Client: The target is the thiol-disulfide oxidoreductase YkuV from Bacillaceae: MQLRESIPDLSGATNWLHQEIRKEELEHGLPVLIHFWSVSCDSCKRNIPVLNSVMEAHKGKIQVIAVHMPRSEKDKDLKQVIQQAQKYNIVQPIAIDDQYSLAHSFSVRTVPAYFLFDGEGQLRYKQTSGSARLLKKRIERFVD
The starting antibody Fv is: VH: QVQLQESGPGLVKPSETLSLTCTVSGFFLSNGKYHWVRQAPGKGLEWLGVIHIFGFERYNTPFTSRLTISVDTSKNQFSLKLSSVTAADTAVYYCARADGKGLSHWGQGTLVTVSS VL: EIVLTQSPDFQSVTPKEKVTITCRASQSVLRYLHWYQQKPDQSPKLLIKHVSYLASGIPSRFSGSGSGTDFTLTINSLEAEDAATYYCQQNFGILYTFGQGTKLEIK

Folding the sequences together gives this model.
């Protein structure tokens, strides 16, 4: 994805945890963070507590969607995805991307990946690695 | 057509365990969320908890020590057990299903009275 | 815990009138707010999902609006069959909560 592109269609996810959401149902005027993770991704899971802290501090000011992108067939075990989501308190909508439809639309090849969209739905920041601290600073600058 | 039906004893003695079952018909238990909600006589709705088909559950804070929700996919059922009941647990108990945004399907409800 | 406070608790209304019920959240729930109708001696029924989307089979005289902390259910041209208790409910947080309810009666 290139900067200023619109949020891709989310309907390619055929399964959702917590809440199902379409891009048209997102609140206009608020930023959107879409993040890709996998149950087998230790660095993704290390970053989730930082994301949870940022979301709690800015509750209602940013919309967050998680996308589970498996790195192997073993990662497609939905029971494991649900258990890990509970363990790490991932409470936002979770798109299950077992067919890589969302990964394709976002041009994601590896996890973690983070996409920050403005209130007009345009991509302003993406991060495909790096520390949760850098991601946190970018999010905070953007919601303020 | 998806239908939910609560079943279980209508009378439970104080300090005992309230046990209810919700039977789903017209649809197999699937990748949805299955909820219990109760309503004391003349009062509002109180959310008790939820279970996903693979046994992942969450409970409302006042009930975390007393409430167990479980699922049996072979019987197309999910269940509620509420231990150490008091008269404050007298209510109509509803089972409900969500598959996205809201509680889209509700059982008819069953009254459970806690009395000696 | 996210507390939902409805207003009014009770309203006596005349058929054909426009009715407005509010729901205020103790913190933002974004658009993760739903409305239910419960007629006497019946189960609740999903009325409006995700702020403004009518559930299947719900008449167009019902509408919803709002976001964040302030939400409104509107009934344009009330019908006698709309006498019921109405609840808002959020699923933004881990724990679901309901508002205390608003009872509508027909004069």

Consultant: All the structures and binding effects here come from computation, not from measurement.

Client: With H: and L: marking the antibody's heavy and light chains, each numbered sequentially, what does H:Asn31 to Leu do in CDR-H1?

Consultant: It ranks far worse than the start. The asparagine hydrogen-bonds to target Asn15, which a leucine side chain cannot do. That loss may matter, but the variant has no reliable bound arrangement to confirm it.

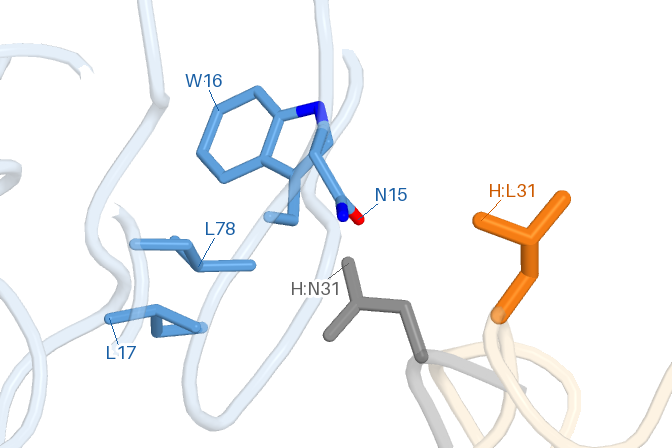
H:Asn31 to Leu, with the old side chain gray, the new one orange, and target Asn15, Trp16, Leu17 and Leu78 blue. The close-ups each come from a single predicted structure, whose polar contacts are dashed; a bond that most other predictions lack is treated as absent in the text.

Client: What about H:Phe54 to Glu in CDR-H2?

Consultant: Predicted binding is much weaker. The ring rests against target Leu78, Lys79 and Ile82, a largely nonpolar helical surface. Burying a carboxylate there is probably costly, even beside a lysine, though the variant cannot be placed with confidence.

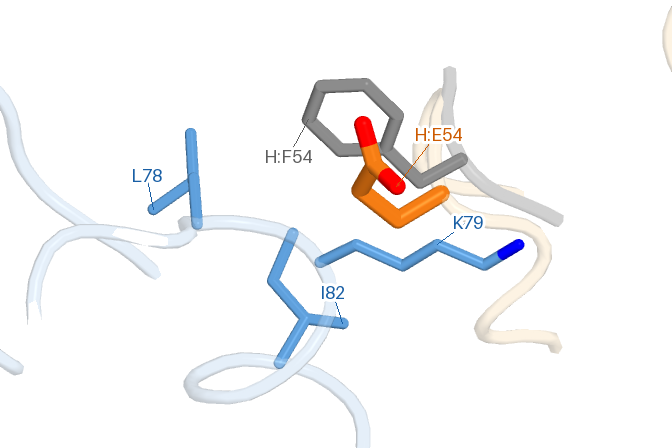
H:Phe54 to Glu, laid onto the earlier design's pose, with target Leu78, Lys79 and Ile82.

Client: And H:Asn31 to Gly?

Consultant: This scores far below the start, which remains the working design. Glycine removes the amide that reaches target Asn15 and may loosen the loop. How this variant sits is also uncertain, so both explanations are tentative.

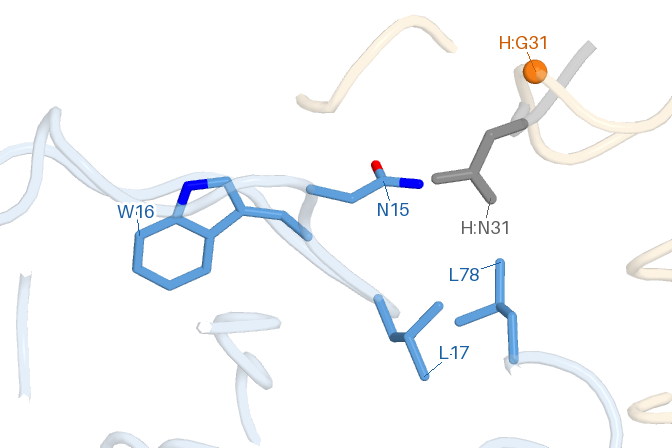
H:Asn31 to Gly near target Asn15, Trp16, Leu17 and Leu78.

Client: How does L:Gln27 to Glu fare in CDR-L1?

Consultant: It ranks better and becomes the working design. Glutamine lies against target Lys59 and hydrogen-bonds to it. Glutamate, nearly the same shape but negatively charged, forms a salt bridge instead, the likely source of the gain. Elsewhere, L:Tyr53 picks up a hydrogen bond to the backbone of target Glu24.

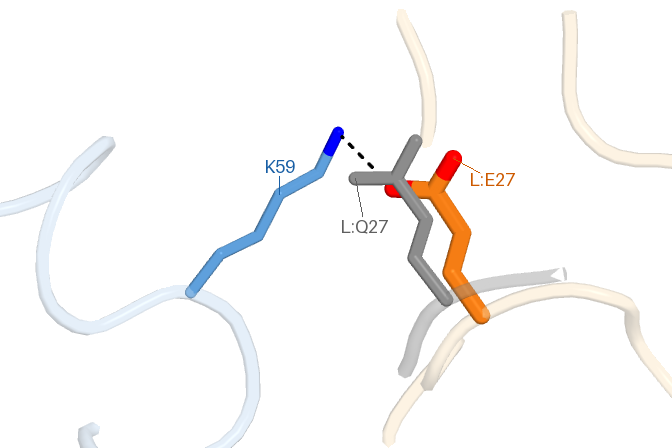
L:Gln27 to Glu beside target Lys59.

Client: What comes of L:Gly93 to Asn in CDR-L3?

Consultant: Predicted binding is stronger, so this substitution is carried forward. Glycine has no lasting contact, whereas asparagine packs against target Val91, perhaps filling unused space. Hydrogen bonds form from the H:Glu57 backbone to target Gln86 and from H:Lys101 to the backbone of target Glu20, and L:Ile94 meets target His18. The recent L:Tyr53 bond disappears.

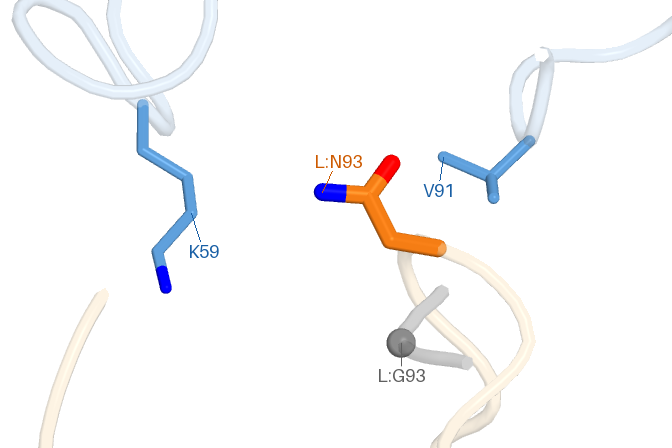
L:Gly93 to Asn with target Lys59 and Val91.

Client: Back in CDR-H1, what about H:Lys33 to Tyr?

Consultant: It scores above the working design and is kept. Lysine already lies against target His18 and hydrogen-bonds to its backbone. Tyrosine does both and also bonds to the histidine side chain. A rigid ring tipped with a hydroxyl seems to suit this polar, aromatic partner better than a flexible cation does.

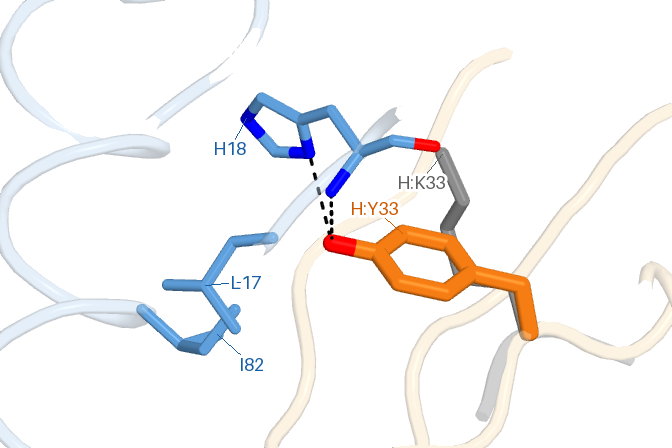
H:Lys33 to Tyr with target Leu17, His18 and Ile82.

Client: What does L:Phe92 to Leu do in CDR-L3?

Consultant: The ranking hardly moves, and phenylalanine stays. Either side chain leans on target Lys59, suggesting that nonpolar contact is enough without a ring. H:Tyr33 gains contact with target Leu17 and H:Arg58 bonds to target Gln86, while L:Arg31 loses its bond to the backbone of target Glu25.

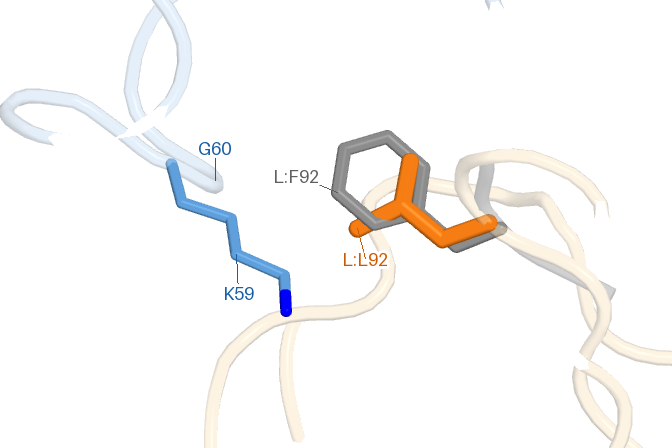
L:Phe92 to Leu beside target Lys59 and Gly60.

Client: And the step from H:Phe54 to Gly?

Consultant: Predicted binding is about the same, so it is not adopted. The ring's packing on target Leu78, Lys79 and Ile82 gives way to glancing contact with that helix. H:Phe56 now reaches target Ile82 and H:Tyr33 reaches target Leu17, which may compensate. Removing the ring seems easier to tolerate than introducing an acid, although glutamate's result comes from a different background.

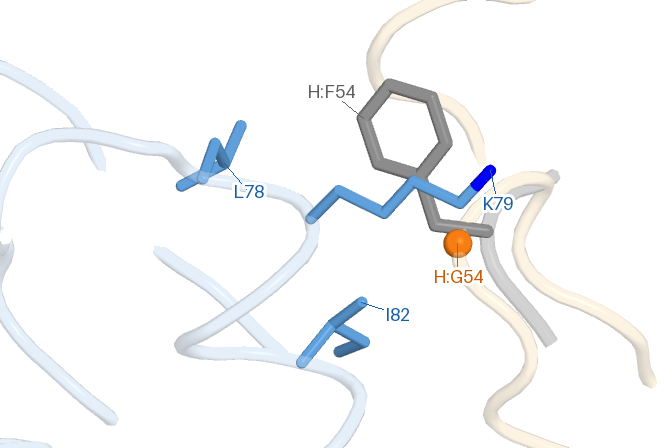
H:Phe54 to Gly with target Leu78, Lys79 and Ile82.

Client: Further along CDR-H2, how does H:Phe56 to His compare?

Consultant: It ranks worse. Phenylalanine sits against target His18, Ala85 and Gln86, while histidine contacts target Ile82 and hydrogen-bonds to Gln86. H:Tyr33 loses its bond to the target's His18 side chain, H:Glu57 its bond to Gln86, and L:Arg31 its bond to the Glu25 backbone. The smaller, more polar ring apparently supports the surrounding interface less well.

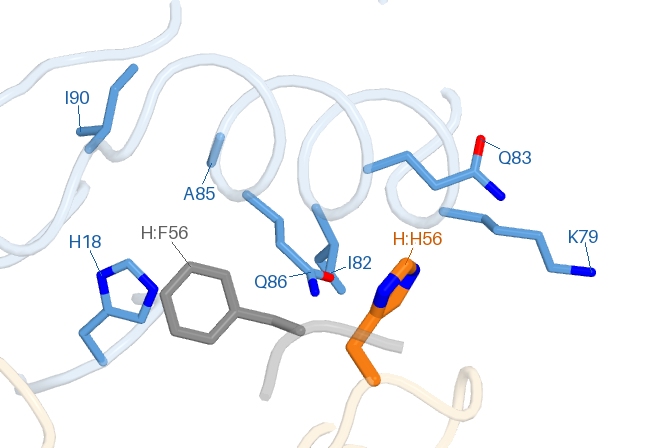
H:Phe56 to His among target His18, Ile82, Ala85 and Gln86.

Client: What happens with H:Tyr33 to Arg?

Consultant: Predicted binding is weaker, and tyrosine is retained. Like lysine, arginine touches target His18 and bonds to its backbone but misses the side-chain hydrogen bond. Added contact between L:Tyr32 and target Ile21 does not make up the difference. Both cations thus point to that bond as tyrosine's probable advantage.

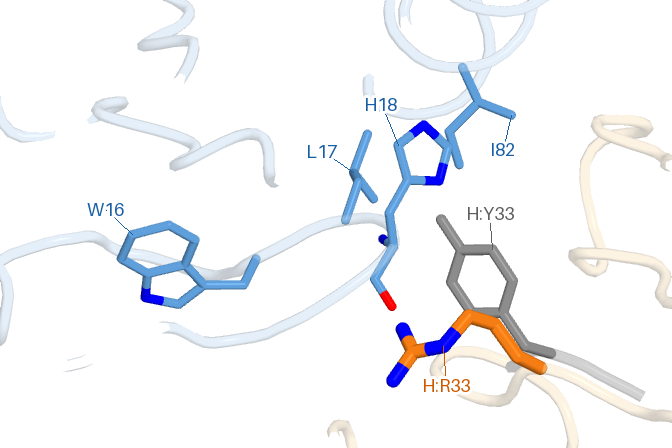
H:Tyr33 to Arg with target Trp16, Leu17, His18 and Ile82.

Client: And H:Phe56 to Arg?

Consultant: That scores far below the working design. The ring's packing against target His18, Ala85 and Gln86 is replaced by just a hydrogen bond from arginine's backbone to Gln86. H:Tyr33, H:Glu57 and H:Lys101 lose bonds to the target's His18 side chain, Gln86 and Glu20 backbone respectively, despite new packing elsewhere on its Glu20 and Ile21. A long, charged side chain seems a poor substitute for a flat nonpolar face here.

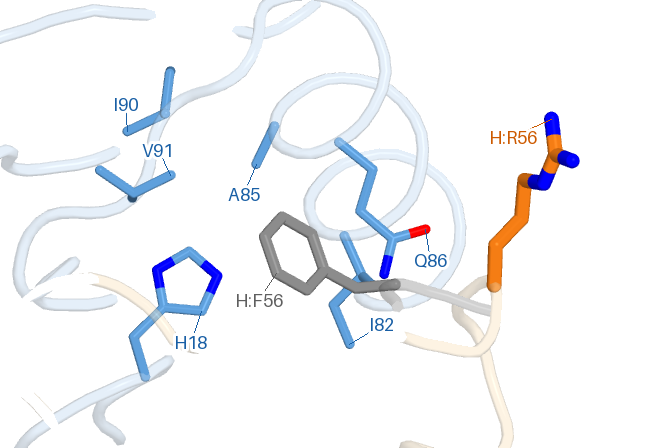
H:Phe56 to Arg among target His18, Ile82, Ala85 and Gln86.

Client: In the same loop, what about H:Arg58 to Tyr?

Consultant: It ranks worse and is dropped. Arginine only grazes target Asn89 and Val91, whereas tyrosine settles against target Gln86. H:Phe56, however, shifts from target His18 and Ala85 to Ile82 and Gln83, and H:Tyr33 loses its bond to the target's His18 side chain while gaining contact with Leu17. The added ring may disturb a well-placed neighbor.

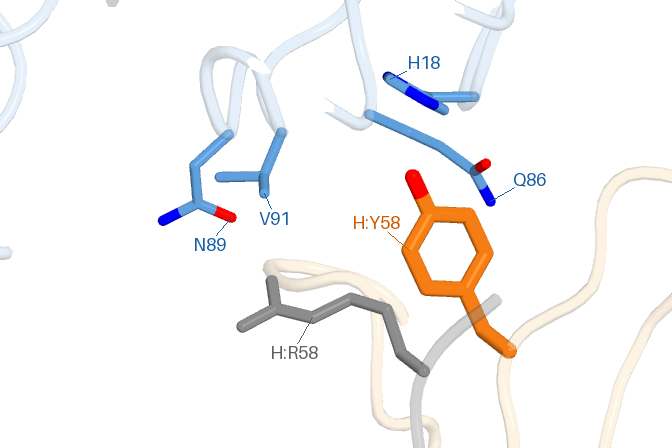
H:Arg58 to Tyr with target His18, Gln86, Asn89 and Val91.

Client: How does H:Phe56 to Tyr turn out?

Consultant: It scores about level, leaving the working design unchanged. Tyrosine preserves the packing on target His18, Ala85 and Gln86 and adds Ile82, while H:Tyr33 reaches target Leu17. Set beside histidine and arginine, this suggests that the six-membered aromatic ring matters and the hydroxyl is merely tolerated.

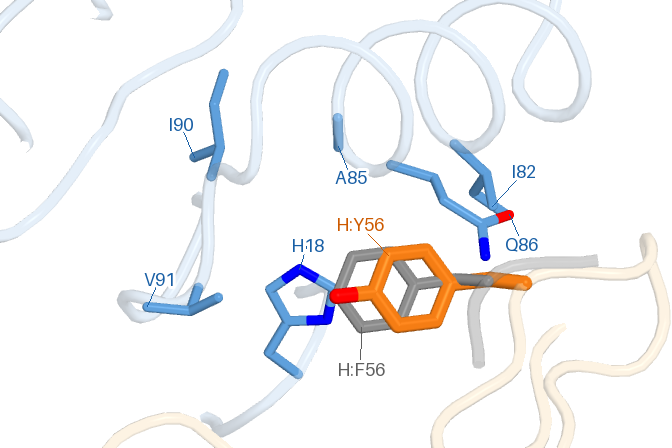
H:Phe56 to Tyr among target His18, Ile82, Ala85 and Gln86.

Client: Over in CDR-L2, what does L:Tyr53 to Trp do?

Consultant: Predicted binding is essentially unchanged, so tyrosine stays. It already rests on target Glu25. Tryptophan keeps that contact, hydrogen-bonds to the glutamate and reaches target Arg22. These additions bring no evident gain, possibly because such charged residues interact just as well with water.

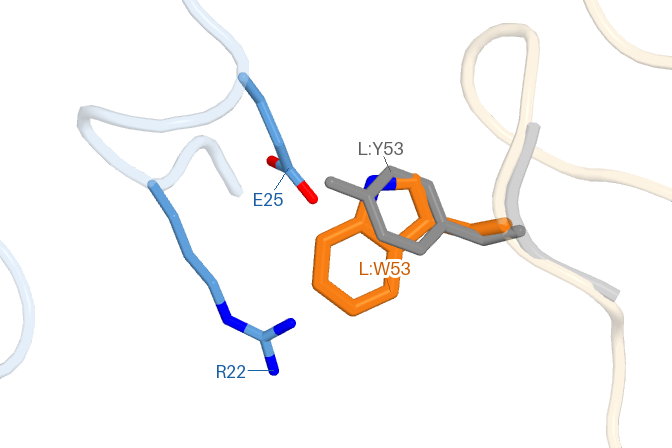
L:Tyr53 to Trp beside target Arg22 and Glu25.

Client: What about the step from H:His52 to Ile in CDR-H2?

Consultant: It ranks far worse. Both residues contact target Ile82, but with isoleucine, H:Phe54 leaves target Leu78 and the H:Glu57 backbone loses its bond to target Gln86, while H:Tyr33 gains target Leu17. A branched side chain may reshape the loop, though the contacts do not fully explain so large a drop.

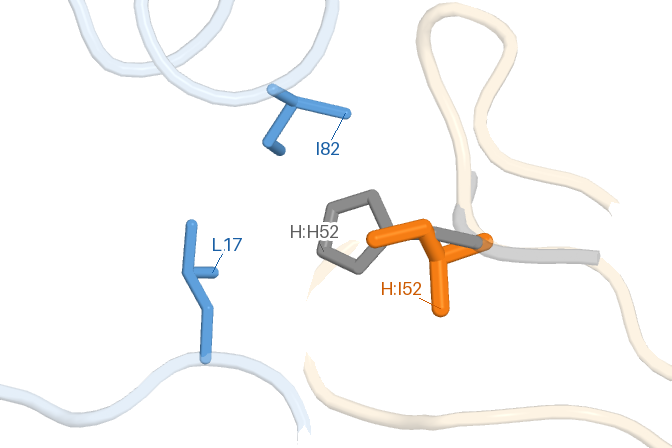
H:His52 to Ile with target Leu17 and Ile82.

Client: And H:Asn31 to Val?

Consultant: It ranks about the same and is not adopted. In the working design, the asparagine only skims target Asn15, Trp16, Leu17 and Leu78, and valine just brushes Leu78. H:Tyr33, H:Arg58 and L:Tyr32 gain contacts with target Leu17, Gln86 and Ile21 respectively. The original bond to target Asn15 is already absent, which may explain why valine is tolerated here while leucine and glycine are costly in the starting design.

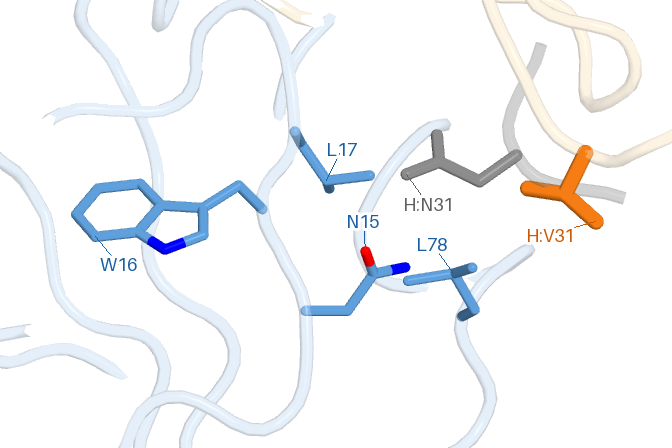
H:Asn31 to Val near target Asn15, Trp16, Leu17 and Leu78.

Client: Which design ranks best overall?

Consultant: The one combining L:Gln27 to Glu, L:Gly93 to Asn and H:Lys33 to Tyr. It scores far above the start, and its interface is confidently predicted. Its sequence is: VH: QVQLQESGPGLVKPSETLSLTCTVSGFFLSNGYYHWVRQAPGKGLEWLGVIHIFGFERYNTPFTSRLTISVDTSKNQFSLKLSSVTAADTAVYYCARADGKGLSHWGQGTLVTVSS VL: EIVLTQSPDFQSVTPKEKVTITCRASESVLRYLHWYQQKPDQSPKLLIKHVSYLASGIPSRFSGSGSGTDFTLTINSLEAEDAATYYCQQNFNILYTFGQGTKLEIK

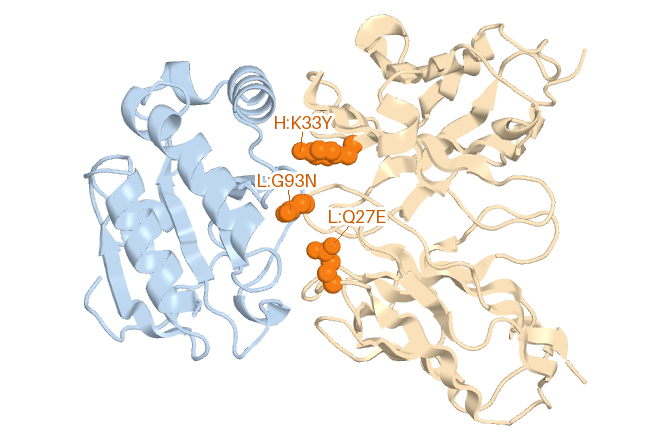
The whole final complex, with the target pale blue, the binder pale orange and the side chains that differ from the start as orange spheres.

Client: So what does this target want from a binder?

Consultant: The predictions favor aromatic rings around target His18: tyrosine at H:33, bonding to both its backbone and side chain, and phenylalanine or tyrosine at H:56, bridging to target Ala85 and Gln86. They also favor histidine at H:52 against target Ile82, glutamate at L:27 opposite target Lys59, and asparagine over glycine at L:93 beside target Val91. H:Lys101 forms a salt bridge with target Glu25, although no substitution tests its importance.

There is some latitude at L:53 and L:92 and, in the final background, for valine at H:31 or glycine at H:54. The predictions argue against cations at H:33, histidine or arginine at H:56, isoleucine at H:52 and tyrosine at H:58, as well as glutamate at H:54 and leucine or glycine at H:31 in the starting background. Above all, they disfavor adding a contact at the expense of the network around target His18 and Gln86.